Point mutations in a minibinder designed against HPr

The target was HPr, the phosphocarrier protein of the bacterial phosphotransferase system.

Target sequence: MKRFEYTIKAADGIHARPAGILVNKALKYKCSISMKYGDKEANVKKLFALMKLGVKQNDKISLFFDGEDEEDAYAEITANIGENY

Starting minibinder sequence: SRALRRLQALNLAAGGALQDLLELAREHAGQPISLSKIAEAEEQGTVEGWRRIVELLQERLREVIAAARPSEEFERKVREFRAHIARMEEILQ

A model of the two together, with the target as the first chain:
């Protein structure tokens, strides 16, 4: 299992268009990919679950990657988050 | 399956178009539109769940149109959204 912590820099938080890009990348991997925000959790492969989290600028999130391809998913997903959020 | 992959791609495209419409409407609407029921239907992963997603997305579109002042960009996004929905409905027939 791999863990990634991040503080959102994007002014609009997690919006559907950048979230759609993130979800599309996550769908390539077999491992479980989840995002935790406070007491809420969402499967990163589900667009509307992800949007429902309501993550705003300056909010802290954690991602968890668990499965056989978790290292490749971690590398791609965390790079995308760092570049776009 | 090929049908499932198509539905997932169309859902992402429709979701993106809906978010763009929400951004265009927010100065007129005043209230965020709830996504809870769509997220619940998304989690089901069944044909019934997908039909429910389509129904809920169209309901959200009607709410956005009622709250917004139309512009050329807004109308283009409505057409884009409706095209994605029509393709989803076709797959679910």
């Amino acid at each position: 299992m791999k863990r990634f912590e991040y503080t959102i820099k994007a002014a609009d938080g997690i919006h559907a268009r950048p979230a759609g890009i993130l979800v599309n990348k996550a769908l390539k991997y077999k491992c479980s990919i989840s995002m935790k925000y406070g007491d809420k959790e969402a499967n990163v492969k589900k667009l509307f679950a992800l949007m429902k989290l309501g993550v705003k600028q300056n909010d802290k999130i954690s991602l968890f990657f668990d499965g056989e391809d978790e290292e490749d998913a971690y590398a791609e997903i965390t790079a995308n988050i760092g570049e776009n959020y | 399956s090929r049908a499932l992959r198509r539905l997932q791609a169309l859902n992402l495209a429709a979701g993106g178009a809906l978010q763009d419409l929400l951004e265009l409407a927010r100065e007129h609407a005043g209230q965020p539109i709830s996504l809870s029921k769509i997220a619940e239907a998304e989690e089901q992963g069944t044909v019934e769940g997908w039909r429910r997603i389509v129904e809920l997305l169209q309901e959200r579109l009607r709410e956005v149109i009622a709250a917004a002042r139309p512009s050329e960009e807004f109308e283009r996004k409505v057409r884009e959204f409706r095209a994605h929905i029509a393709r989803m409905e076709e797959i679910l027939q």

All structures and binding outcomes described here were predicted by computation, and none was measured.

In round 1, A39E in helix 2 of the binder gave a poorer predicted binder than the starting design. A39 had rested against target F48, whereas the glutamate variant could not be placed on the target with confidence. A long, charged side chain probably suited this aromatic surface less well than a methyl group did.

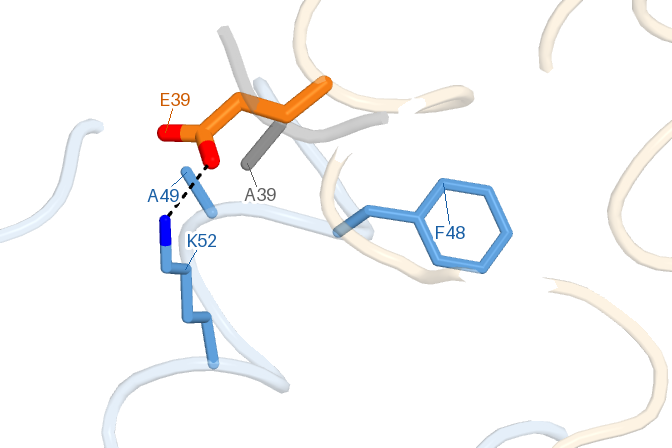
A39E beside target F48, A49 and K52, with the old side chain in gray, the new one in orange and the target's residues in blue. Only one of the repeated predictions is pictured each time, with dashes for its possible hydrogen bonds; the discussion ignores those that don't recur across predictions.

Round 2 tested G15A in helix 1, which was predicted to be neutral. G15 had only grazed target A16, L47 and F48. The alanine packed against F48, and binder L12 gained contact with target G20. There appeared to be room for a methyl group but little reward for it, and the mutation was not kept.

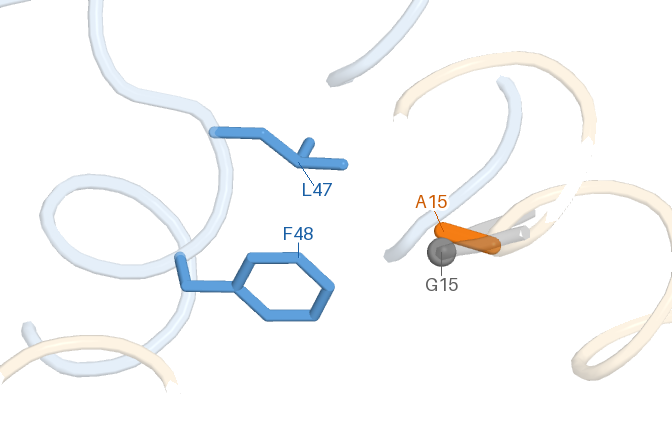
G15A with target L47 and F48.

In round 3, A39Q ranked lower than the starting design. In place of alanine's contact with target F48, there was no reliable model of the complex. Glutamine is about the size of glutamate but uncharged, so the two results at this position pointed to bulk or polarity, more than charge alone, as the problem.

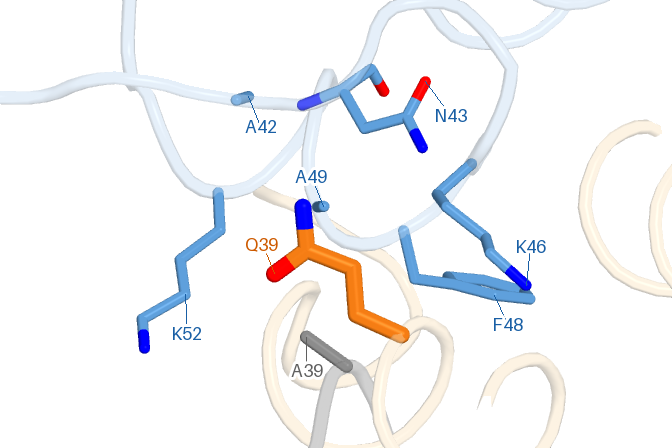
A39Q laid onto the earlier design's pose, near target K46, F48, A49 and K52.

E43W in helix 2, the mutation of round 4, was predicted to be deleterious. E43 had made only glancing contact with target K46 and A49, and the tryptophan variant had no well-defined binding position. The indole may have been too bulky for this edge of the site, although the sparse contacts left the cause uncertain.

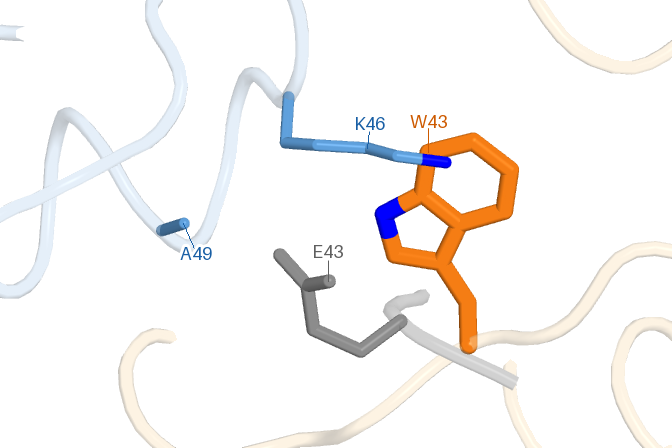
E43W superimposed on the earlier design's pose, with target K46 and A49.

Round 5 introduced L12D in helix 1 and produced a poorer predicted binder. L12 had packed against target V23, N24 and L47, and with aspartate the complex could not be modelled confidently. Placing a carboxylate against this largely nonpolar patch would probably have stripped it of water without offering a compensating charge.

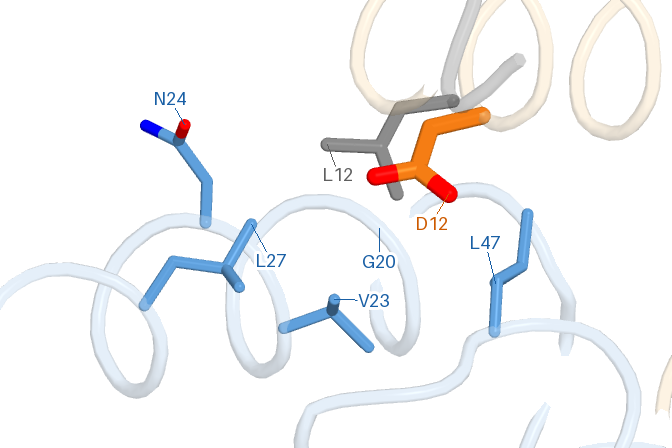
L12D laid onto the earlier design's pose, among target V23, N24 and L47.

In round 6, L35H in helix 2 ranked lower, leaving the starting design as the running best. L35 had lain against target M51, while the placement of the histidine variant was uncertain. Leucine and methionine have flexible, nonpolar side chains that pack well together, and the flat, more polar imidazole was presumably a worse match.

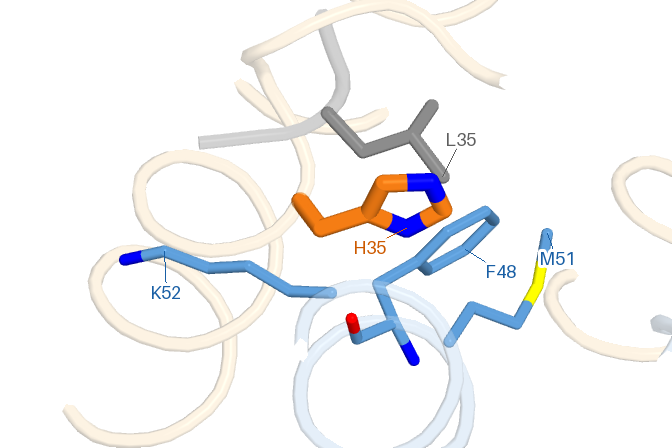
L35H overlaid on the earlier design's pose, with target F48, M51 and K52.

Round 7 tested Q8I in helix 1, which ranked far higher and became the running best. Both glutamine and isoleucine only brushed target L27, so the contact changes lay elsewhere. Binder L12 gained packing against target G20, binder L18 met target F48, and binder Q19 formed a hydrogen bond to the backbone of target A16. Binder L57 lost its contact with target F48. Around target R17, the salt bridge from binder D20 disappeared, as did the close approach of the like-charged binder K77. These scattered changes suggested that helix 1 had settled differently on the target, although no single contact could be credited with the gain.

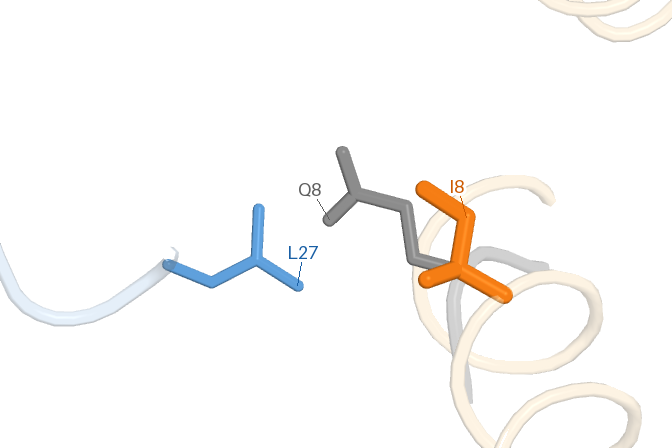
Q8I beside target L27.

In round 8, L22Q in helix 1 gave a better predicted binder and was carried forward with Q8I. Leucine and glutamine alike made only slight contact with target M51, but binder Q19 gained packing against target H15. A polar amide may have been better suited than leucine to a position at the rim of the interface, where it could remain hydrated.

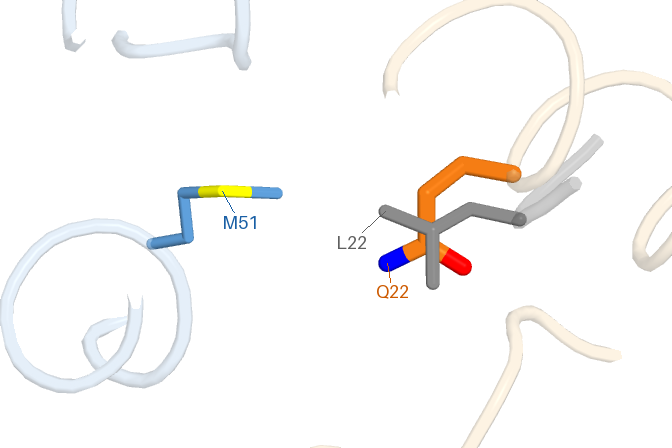
L22Q beside target M51.

I53W in helix 3, tested in round 9, was predicted to be strongly deleterious. In the running best, I53 was one of several binder residues packed around target F48, and the tryptophan variant yielded no dependable complex. Because both side chains are hydrophobic, the likely difficulty was size, with the indole crowding the space occupied by the phenyl ring.

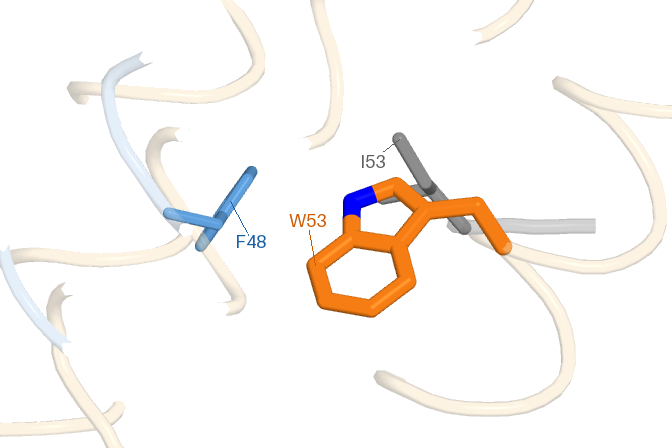
I53W laid onto the earlier design's pose, next to target F48.

In round 10, I38D in helix 2 ranked far below the running best. I38 had also packed against target F48, and the aspartate variant could not be positioned reliably. The mutation removed nonpolar surface and put a charge beside the ring, either of which could have undermined the hydrophobic pocket around it.

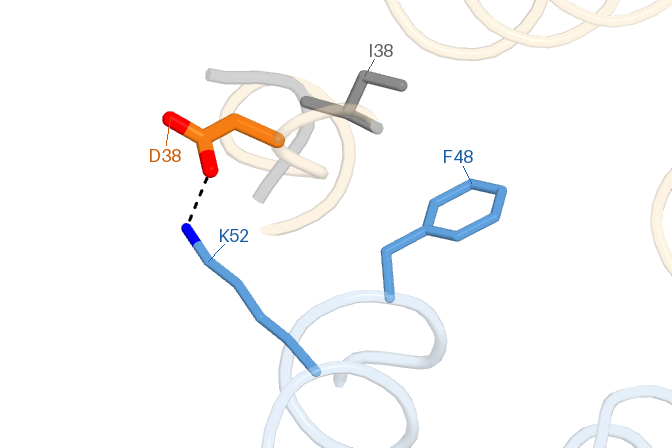
I38D with target F48 and K52.

Round 11 introduced D20L in helix 1, giving a far better predicted binder that became the running best, with Q8I and L22Q retained. By this stage D20 had no persistent contact with the target, and leucine only grazed target R17. The larger changes were near the start of the helix, where binder L4 and L7 gained packing against target L27 and binder I8 gained a backbone hydrogen bond to target N24. Meanwhile, binder L12 gave up its packing against target V23, N24 and L47. Leucine favors helices much more than aspartate does, so the mutation may have stabilized helix 1 and altered its seating. The benefit appeared to be mostly indirect.

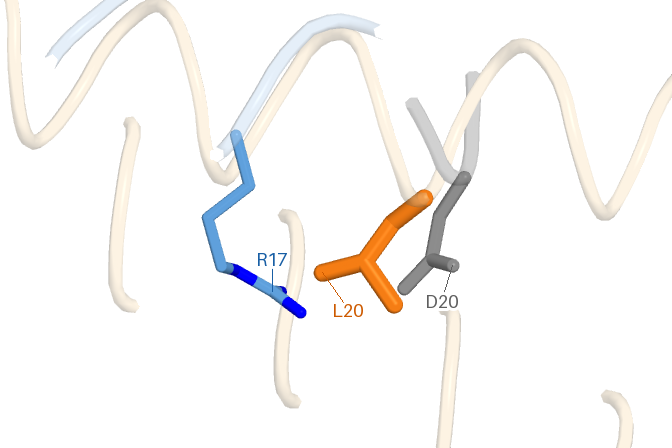
D20L beside target R17.

In round 12, E43A ranked about level with the running best and was not adopted. The glutamate had been in marginal contact with target K46, and alanine made no lasting contact. The acid therefore seemed dispensable, which suggested that the earlier result with E43W owed more to the added tryptophan than to the lost charge.

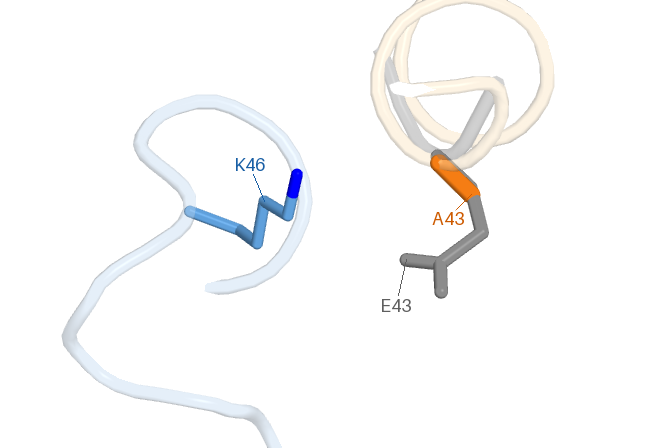
E43A beside target K46.

R26K in helix 1 was predicted to be neutral in round 13 and was set aside. Neither arginine nor lysine engaged the target consistently. The exchange preserved a long, positively charged side chain outside the contact surface, which probably explained its lack of effect.

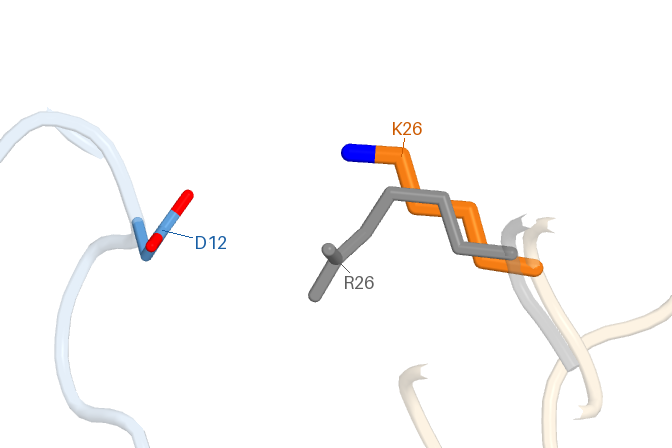
R26K with target D12.

Round 14 applied G15A to the current running best, and the ranking was essentially unchanged. Glycine had lightly touched target A16, R17 and L47, and alanine packed against L47. As in round 2, an added nonpolar contact brought no predicted advantage, and the glycine was retained.

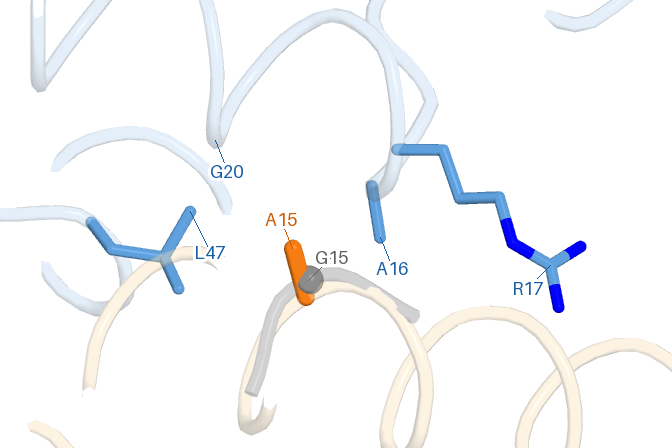
G15A among target A16, R17, G20 and L47.

In round 15, L20Y gave neither a better nor a poorer predicted binder, so leucine stayed. Tyrosine, like leucine, only skimmed target R17. The equivalence of two such different shapes suggested that the gain in round 11 had come from removing aspartate more than from a specific fit of leucine.

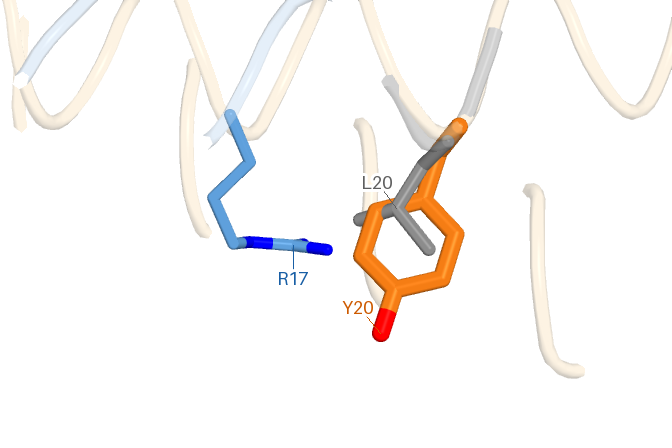
L20Y beside target R17.

Round 16 tested L18P in helix 1, which ranked far lower than the running best. Proline kept the leucine's contacts with target A16, F48 and M51, and binder N11 gained packing against target N24, so the contacts did not account for the drop. Proline lacks the backbone amide hydrogen needed within a helix, and it probably strained helix 1 where it crossed the target.

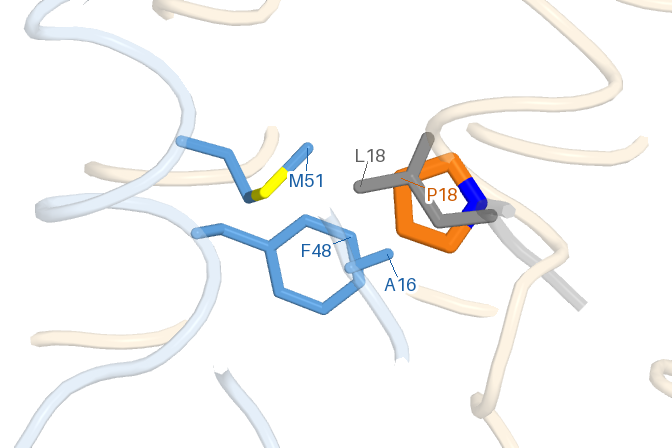
L18P with target A16, F48 and M51.

In round 17, L7M in helix 1 was predicted to be neutral and was not carried forward. Methionine lay against target L27 just as leucine had. This contact appeared to accept either of two nonpolar side chains of similar size.

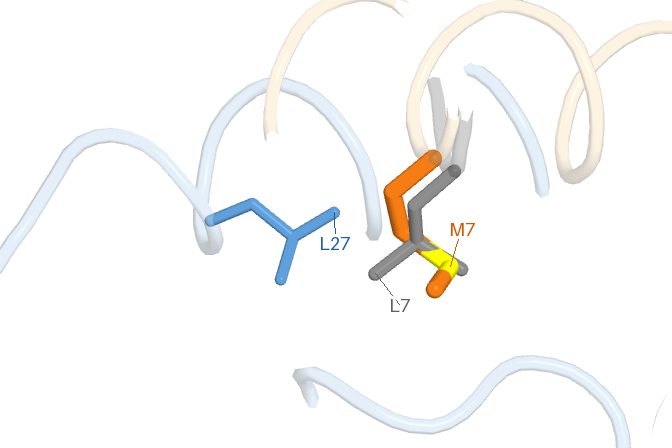
L7M beside target L27.

L12Y, in round 18, ranked about the same as the running best and was not kept. L12 by then made only light contact with target G20, I21 and N24, and tyrosine lightly touched I21 and N24. Having lost its closer packing in round 11, the position probably had room for a larger residue. Aspartate had been tested while that packing was still present, so the two results differed in context as well as chemistry.

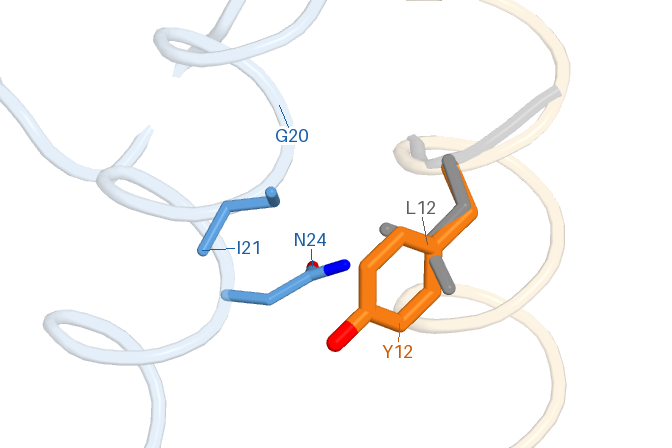
L12Y with target G20, I21 and N24.

The best design overall carried Q8I, L22Q and D20L. It ranked far higher than the starting design, and its interface was predicted with confidence.

Final sequence: SRALRRLIALNLAAGGALQLLQELAREHAGQPISLSKIAEAEEQGTVEGWRRIVELLQERLREVIAAARPSEEFERKVREFRAHIARMEEILQ

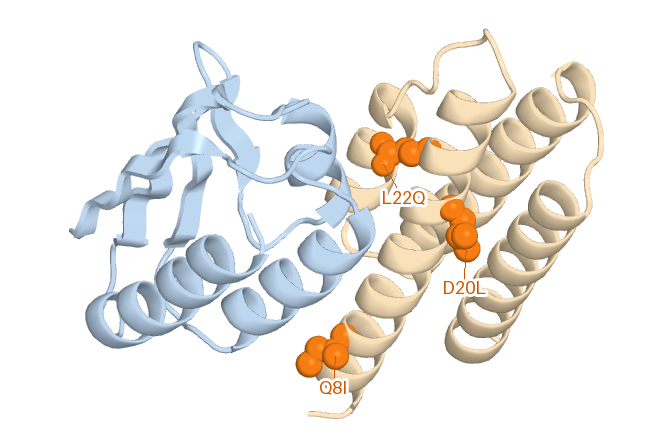
The whole final complex, with the target in pale blue, the binder in pale orange and the side chains changed by Q8I, D20L and L22Q as orange spheres.

Taken together, the predictions favored a binder that enclosed target F48 in a largely nonpolar pocket. In the final design this was built from all three binder helices, through A14, L18, I38, A39, W50, I53 and L57. Alanine was preferred at binder position 39 and isoleucine at 38 and 53 over the alternatives tried, as was leucine at 35, which lay against target M51 and K52. Along helix 1, binder L18 also reached target A16 and M51, while binder L4 and L7 covered target L27, with methionine serving about equally well at position 7.

Polar contacts surrounded this core. Binder E42 formed hydrogen bonds to the backbone of target L47, F48 and A49, binder Q19 to the backbone of target R17, and binder N11 to target N24, with which binder I8 also made a backbone hydrogen bond. Binder E42, Q19 and N11 were never mutated, so their importance, like that of L4, A14, W50 and L57, rested on the modelled structure alone.

The predicted gains came from the periphery, where the favored binder residues were isoleucine at position 8, glutamine at 22, and leucine or tyrosine in place of aspartate at 20. A salt bridge to target R17 was not needed for a high ranking. The predictions disfavored charged or larger polar residues at binder positions 38 and 39, histidine at 35, tryptophan at 43 or 53, aspartate at 12 while it faced a nonpolar patch, and proline at 18 within helix 1.